Target, a stress responsive protein from Planctomycetota (possibly a single domain of it): MSEKSVAHMVFFTLKEPSAVAIEKLVNSCQQHLTDHAGVTHFSVGPRGEEFTRPVNNQTYHAGLHVVFENKQAHDEYQVHPRHLAFIEENKASWEKVEIFDSYV

Starting nanobody, numbered sequentially along the chain rather than by an antibody scheme: QVQLVESGGGLVQAGGSLRLSCAASGFTFSDYSIAWYRQAPGKEREWVAAIFSGDGSTKYADSVKGRFTISRDNAKNTVYLQMNSLKPEDTAVYYCYVLEFDFYWGQGTQVTVSA

In silico complex, binder last:
Amino acid sequence: MSEKSVAHMVFFTLKEPSAVAIEKLVNSCQQHLTDHAGVTHFSVGPRGEEFTRPVNNQTYHAGLHVVFENKQAHDEYQVHPRHLAFIEENKASWEKVEIFDSYV
Amino acid sequence: QVQLVESGGGLVQAGGSLRLSCAASGFTFSDYSIAWYRQAPGKEREWVAAIFSGDGSTKYADSVKGRFTISRDNAKNTVYLQMNSLKPEDTAVYYCYVLEFDFYWGQGTQVTVSA
Repeated sequence: MSEKSVAHMVFFTLKEPSAVAIEKLVNSCQQHLTDHAGVTHFSVGPRGEEFTRPVNNQTYHAGLHVVFENKQAHDEYQVHPRHLAFIEENKASWEKVEIFDSYV
Repeated sequence: QVQLVESGGGLVQAGGSLRLSCAASGFTFSDYSIAWYRQAPGKEREWVAAIFSGDGSTKYADSVKGRFTISRDNAKNTVYLQMNSLKPEDTAVYYCYVLEFDFYWGQGTQVTVSA
């Protein structure tokens, strides 16, 4: 069987959200989380505040969207020094982090 | 409530072996991916080895492949790092870390490898 890609979707809720705080988190994602091996898609940005249907989750502040070519690439990303640096730089600001990993 | 305690460090001559332990309390360790990191004086913390939840797969940094083995004993709620063929370059404080967002570094256990 061919290996499936992993869509790794991460949604951050900040303790003290502000436009400046959200921008700082997004920039930190770009600084630390780009250029990892086996990534086929990377994007990050603030929650679109105009999307307000009841089925929309409206509690998070920024979304990170990474697709890995396989599980091995995902696992290597998880232990990478830049990923650790990202966590150490930002974790004090997080109220909650929600992760959805899907094979695609 | 959640605690990780590293142990098993010490002084050893080059070529020797040590087994580090990371004991967990307050949570079910088998649900989590666990990694060992190390930090030598004046250097950045570096990843050493990991064991992933789910499939139990393991990964190692190139500098320790073939010499170090990470393992898990779920009955004892403990993760181990077996370190063989130790080199002076392995001298560092060793930390066990849960690959989640809520966990913090503990005090670690010192490993010193003399020539």

The site combined a helical surface of the target, from Lys71 to Lys91, with neighbouring strand residues including Trp94, Val97 and Ile99. The binder's CDR2 lay at one end: Phe52 and Lys59 rested on the helix around target Asp75, and Asp55 formed a salt bridge with target Lys71. In the middle, framework residues Trp47, Tyr37 and Trp105 covered target Val79, Leu84 and Glu88. At the other end, CDR3 set Phe101 among the target's hydrophobic side chains, with Phe103 and Tyr104 beside target Lys91.

All structures and changes in binding were computed, and none was checked by measurement. Each design was made from, and compared with, the best so far, called the parent.

## Design 1

Asp55→Trp/Tyr104→Phe had a strongly negative predicted effect, and no reliable pose emerged. Tryptophan could not reproduce the salt bridge from Asp55 to target Lys71, while phenylalanine removed the hydroxyl from a ring that had lain against target Lys91. The lost charge pair was a plausible cause, but the mutations were not tested separately.

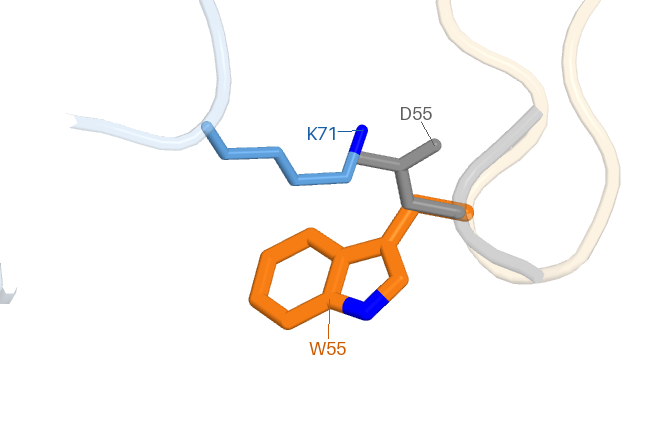
Asp55→Trp near target Lys71, with the variant laid onto the parent's pose (old side chain gray, new one orange, target residues blue). Throughout, dashed lines are the polar contacts of just the one model drawn; the text counts only contacts that most of the models share.

## Design 2

For Phe29→Val/Ser53→Gly/Phe101→Lys/Phe103→Asp, the predicted effect was negative. The binder could not be placed with confidence. Its positions 29 and 53 had made no steady contact, whereas Phe101 had nestled among target Ile87, Trp94, Val97 and Ile99, and Phe103 had formed a backbone hydrogen bond to target Lys91. Introducing charges at this largely nonpolar patch may have been costly.

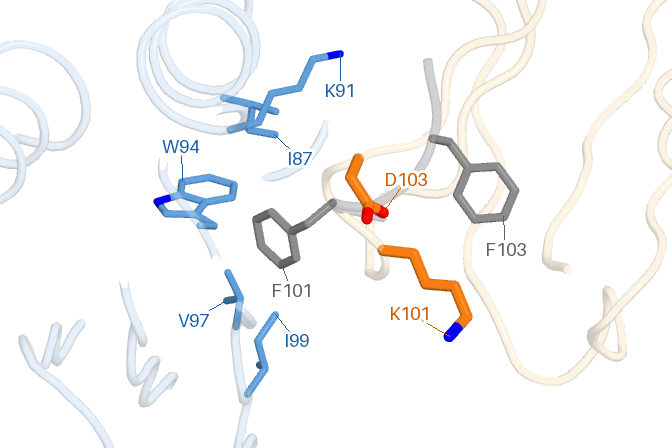
Phe101→Lys and Phe103→Asp with target Ile87, Lys91, Trp94, Val97 and Ile99.

## Design 3

The predicted effect of Phe52→Leu was strongly negative. The CDR2 ring had lain against target Asp75 and Val79, and without it no dependable pose was found. Since leucine is also hydrophobic, the size and flat face of the ring probably mattered more than nonpolar character alone.

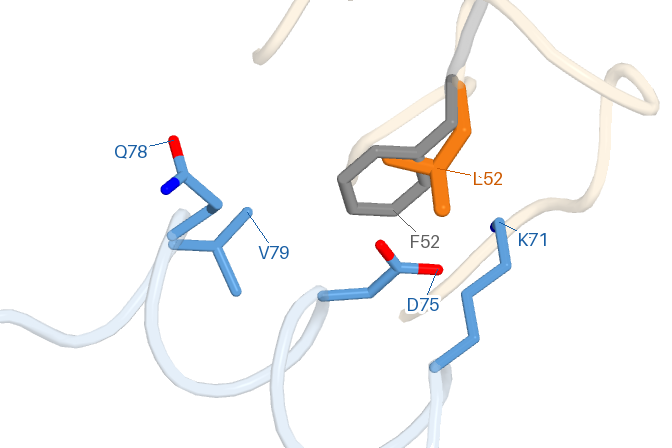
Phe52→Leu, laid onto the parent's pose, with target Lys71, Asp75, Gln78 and Val79.

## Design 4

Ser53→Thr/Phe101→Tyr gave a positive predicted effect and became the parent. Like the serine, Thr53 had no persistent contact. Tyr101 kept the packing on target Trp94 and Val97 but not on Ile87 and Ile99, and binder Leu99 now reached target Val79. Tyrosine preserved an aromatic ring for the hydrophobic patch, although the contacts did not clearly explain the gain or assign it to either mutation.

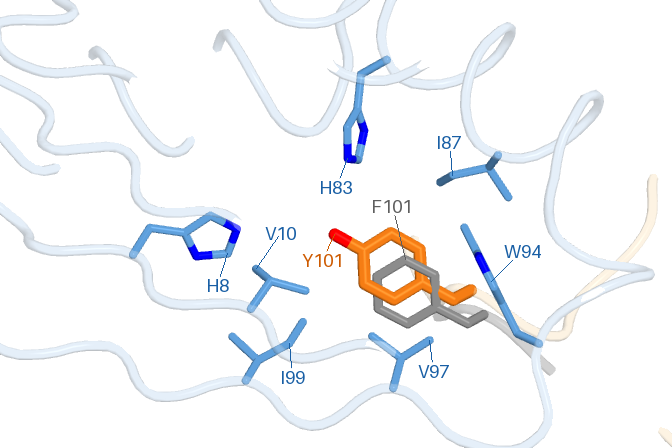
Phe101→Tyr with target His8, Val10, His83, Ile87, Trp94, Val97 and Ile99.

## Design 5

With Leu99→Gly, the predicted effect was positive, and the mutation was carried forward. The CDR3 leucine had rested on target Val79, whereas glycine only grazed target Gln78, His83 and Ile87. The binder shifted, bringing its Ala35, Tyr37 and Arg45 onto target Val79, Pro81 and Leu84, respectively. It gave up the contacts of Trp47 with target Val79 and Lys59 with target Asp75, along with the Asp55 salt bridge. Removing the side chain apparently let the helical surface settle against the body of the nanobody.

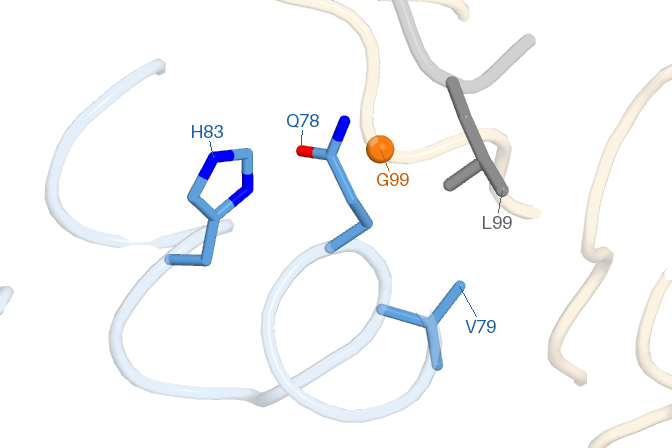
Leu99→Gly with target Gln78, Val79 and His83.

## Design 6

Phe52→Tyr was neutral in its predicted effect, so the parent was retained. Both rings packed against target Gln72, Asp75 and Glu76, suggesting that this polar surface accepted a hydroxyl as long as the ring remained. Binder Ser57 gained a hydrogen bond to target Gln72, while Tyr101 and Asp102 lost their backbone bonds to target Lys91.

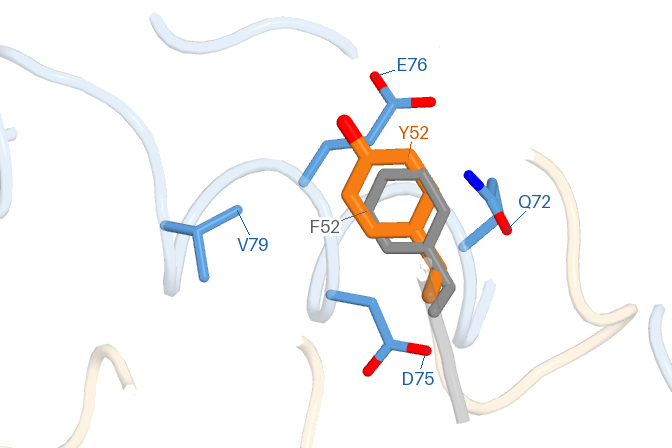
Phe52→Tyr with target Gln72, Asp75, Glu76 and Val79.

## Design 7

A strongly negative predicted effect followed Ser33→Arg/Gly99→Tyr. Ser33 in CDR1 had only brushed target Asp75 and Val79, and Gly99 had made similarly light contact near target Gln78. The variant had no reliable pose. Two large side chains probably overfilled the narrow space beside the helix, even though arginine could in principle pair with the aspartate.

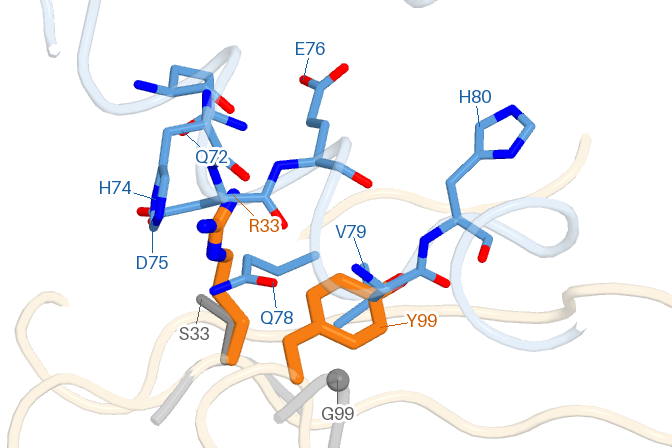
Gly99→Tyr and Ser33→Arg, laid onto the parent's pose, with target Gln72, His74, Asp75, Glu76 and Gln78 to His80.

## Design 8

The predicted effect of Asp102→Leu was negative. The backbone hydrogen bond from this CDR3 position to target Lys91 gave way to a glancing contact. Binder Tyr101 also lost its backbone bond to that lysine, and Arg45 left target Leu84. Aspartate may have helped hold the loop in place, its charge suiting the nearby lysine better than a hydrocarbon did.

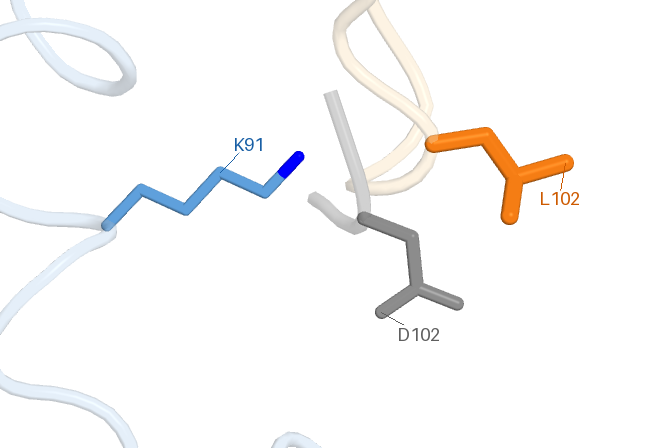
Asp102→Leu beside target Lys91.

## Design 9

Phe103→Asp produced a negative predicted effect. The phenylalanine had made only slight contact with target Lys91, whereas aspartate formed a salt bridge with it and packed on target Ile87. However, binder Tyr97 left target Val79, and the Tyr101 backbone bond to the lysine disappeared. The new charge pair apparently did not compensate for disturbing the rest of CDR3.

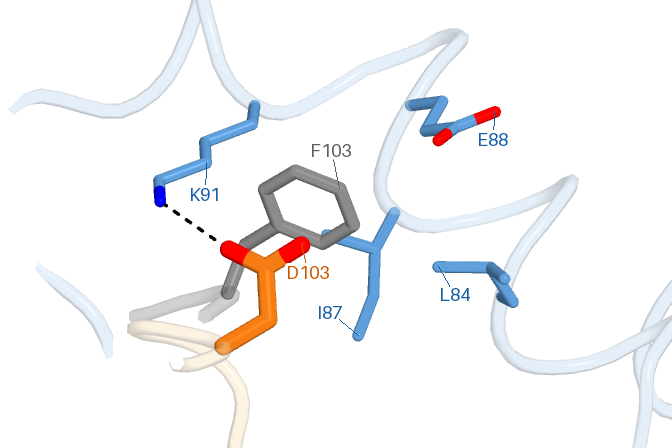
Phe103→Asp with target Leu84, Ile87, Glu88 and Lys91.

## Design 10

For Lys59→Arg/Asp102→Gln, the predicted effect was strongly negative. Arginine kept the positive charge but lay against target Gln72 instead of forming the salt bridge with target Glu76. Gln102 had no steady contact in place of the bond to target Lys91. Binder Tyr37, Arg45 and Phe52 also lost their packing on target Pro81, Leu84 and Gln72. Weakening polar anchors at both ends may have unseated the whole interface.

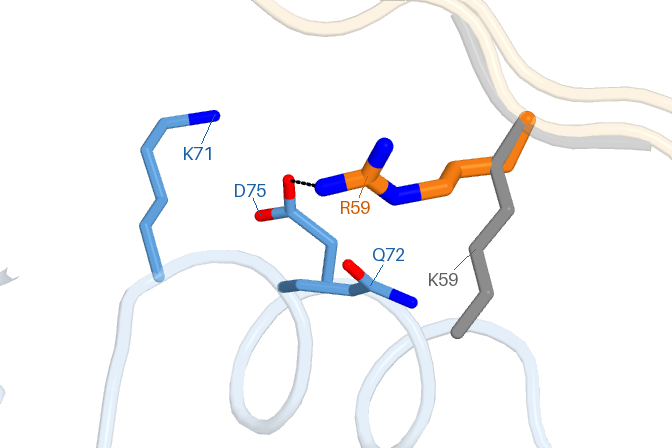
Lys59→Arg with target Lys71, Gln72 and Asp75, the parent being laid onto the new pose.

## Design 11

Ser33→Ile/Gly99→Pro had a strongly negative predicted effect. Both new side chains pressed on target Gln78, where their predecessors had made only light contacts with the helical surface, and Phe103 gained a backbone bond to target Lys91. Yet binder Tyr37, Arg45 and Phe52 again came away from target Pro81, Leu84 and Gln72. The added bulk may have propped the surfaces apart, and proline may also have constrained CDR3.

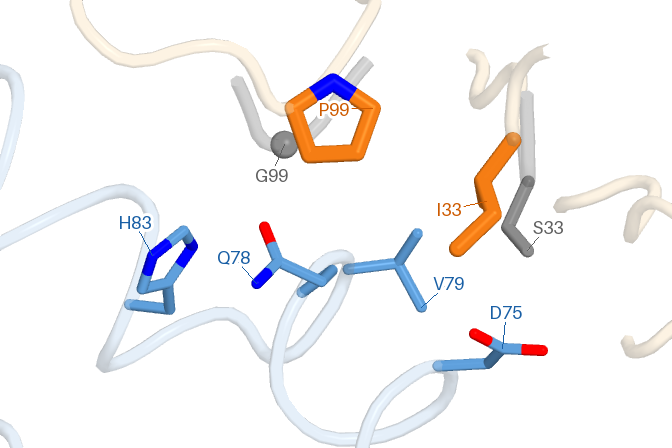
Gly99→Pro and Ser33→Ile with target Asp75, Gln78, Val79 and His83.

## Design 12

The prediction for Ala35→Val/Glu100→His was a negative effect. Valine packed on target Val79 as alanine had, and histidine, like glutamate, only skimmed target Gln78 and Ile87. Neither added a partner, while binder Tyr97 lost target Val79 and Tyr101 lost its backbone bond to target Lys91. Crowding around the target valine was possible, but the altered charge at binder position 100 could also have contributed.

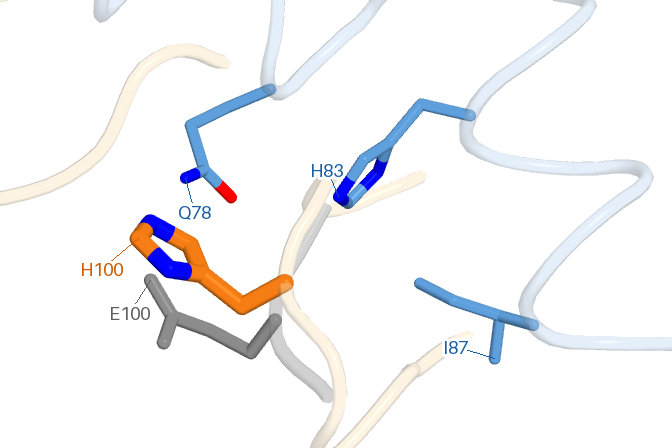
Glu100→His with target Gln78, His83 and Ile87.

## Design 13

Ser33→Asn/Phe52→Tyr/Gly54→Ser/Glu100→Asp had a positive predicted effect, and all four mutations passed to the new parent. Asn33 replaced a light touch with hydrogen bonds to target Asp75 and Gln78. Ser54, where glycine had made no steady contact, packed on target Lys71 and Gln72 and hydrogen-bonded to target Gln72 and Asp75. Tyr52 kept the ring's contacts, and Asp100 stayed peripheral. Binder Ser57 gained a bond to target Gln72, while Asp102 lost its backbone bond to target Lys91.

Short polar side chains appeared to suit this polar stretch of helix. Because Phe52→Tyr alone had been neutral, the new network was the likeliest source of the gain, though no single mutation could be credited.

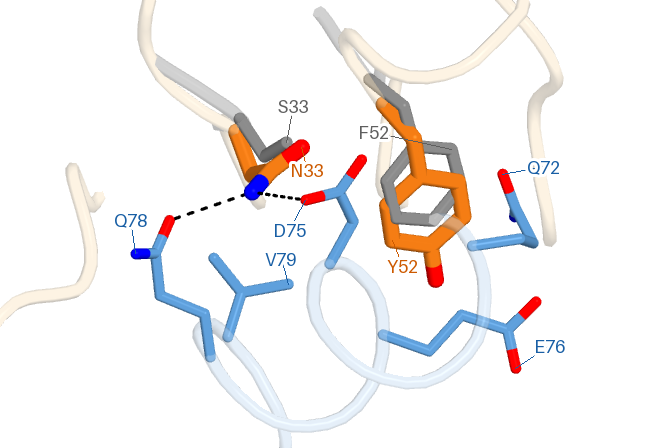
Phe52→Tyr and Ser33→Asn with target Gln72, Asp75, Glu76, Gln78 and Val79.

## Design 14

With Tyr52→Arg/Thr53→Lys, the predicted effect was strongly negative. In the parent, Tyr52 covered target Gln72, Asp75 and Glu76, and Thr53 now hydrogen-bonded to target Lys71 and Asp75. The variant yielded no trustworthy pose. Despite the acidic residues nearby, long cationic side chains were probably poor substitutes for a ring and a short hydroxyl, particularly beside the target's own lysine.

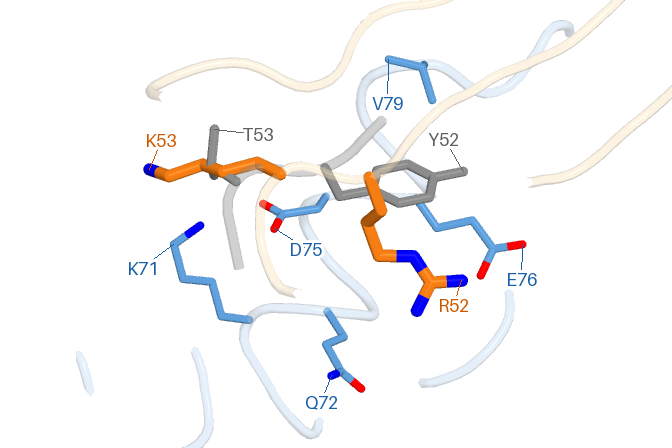
Tyr52→Arg and Thr53→Lys with target Lys71, Gln72, Asp75, Glu76 and Val79.

## Design 15

Ala50→Trp/Tyr52→Asn/Ser54→Gln/Lys59→His gave a strongly negative predicted effect. No pose could be assigned reliably. The mutations put a bulky ring where alanine had just reached target Val79, removed the ring at position 52, lengthened the residue bonded to target Gln72 and Asp75, and replaced the lysine paired with target Glu76. Any of these could have disrupted the fit of CDR2.

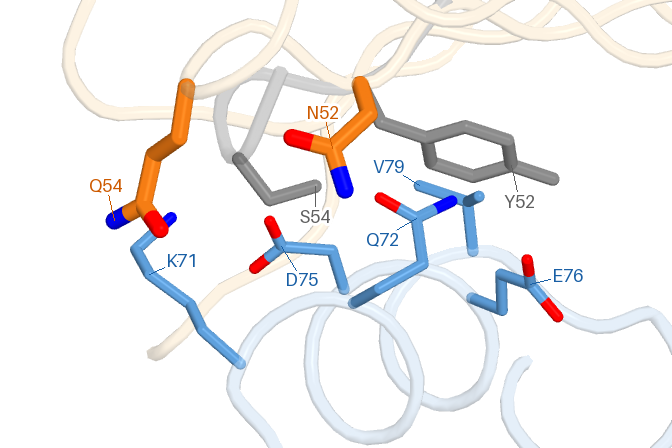
Tyr52→Asn and Ser54→Gln, laid onto the parent's pose, with target Lys71, Gln72, Asp75, Glu76 and Val79.

## Design 16

Phe29→Val made no appreciable predicted difference and was not kept. Neither side chain at this CDR1 position steadily touched the target, which probably explained the tolerance. Binder Ser54 lost its packing on target Lys71, and Tyr101 lost a hydrogen bond to target His8 and packing on target Phe86, without evident cost.

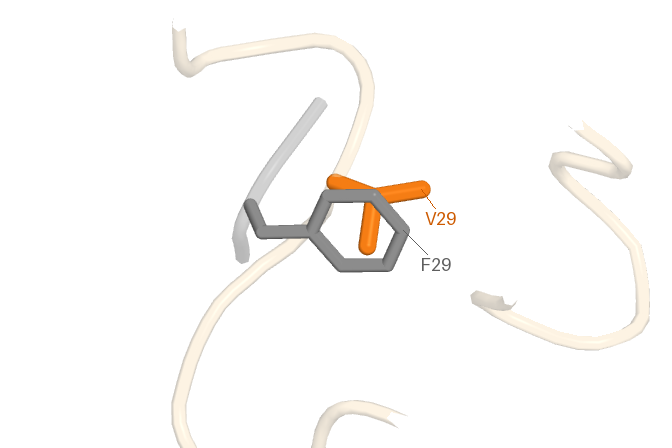
Phe29→Val, with no target residue close enough to be drawn.

## The resulting design and the needs of the site

Design 13 was the best overall, with far better predicted binding than the start and a moderately confident modelled interface. It carried Ser33→Asn/Phe52→Tyr/Ser53→Thr/Gly54→Ser/Leu99→Gly/Glu100→Asp/Phe101→Tyr.

Final sequence: QVQLVESGGGLVQAGGSLRLSCAASGFTFSDYNIAWYRQAPGKEREWVAAIYTSDGSTKYADSVKGRFTISRDNAKNTVYLQMNSLKPEDTAVYYCYVGDYDFYWGQGTQVTVSA

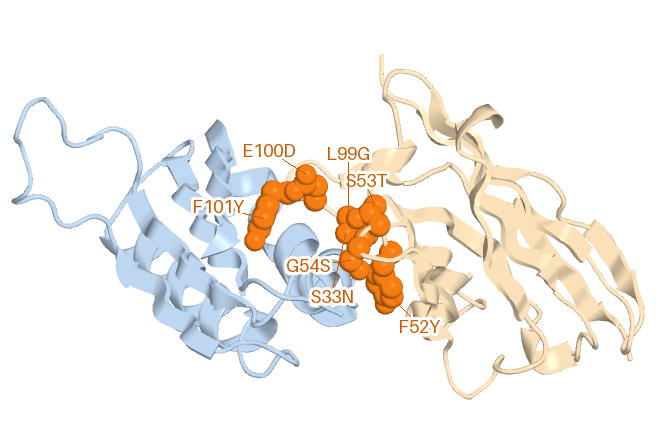
The final complex, with the target pale blue, the binder pale orange and side chains that differ from the start as orange spheres.

Along the target's polar stretch from Lys71 to Gln78, the predictions favored an aromatic ring at binder position 52 amid short hydrogen-bonding residues: Asn33, Thr53, Ser54 and Ser57. Binder Lys59 supplied the counter-charge for target Glu76. In the middle, they favored glycine at binder position 99 and the small Ala35, which appeared to let Tyr37, Trp47, Tyr97 and Trp105 cover target Val79, Pro81 and Leu84, with binder Arg45 pairing with target Glu88.

At the far end, the favored arrangement set binder Tyr101 in the hydrophobic pocket formed by target Val10, Phe12, Ile87, Trp94, Val97 and Ile99. Beside it, binder Asp102 paired with target Lys91, and Phe103 lay over the adjoining helix. The predictions argued against removing the ring at binder position 52 or 103, or the acid at 102. Less directly, since those mutations came in combinations, they also disfavored large side chains at positions 33 and 99 and a charge at 101.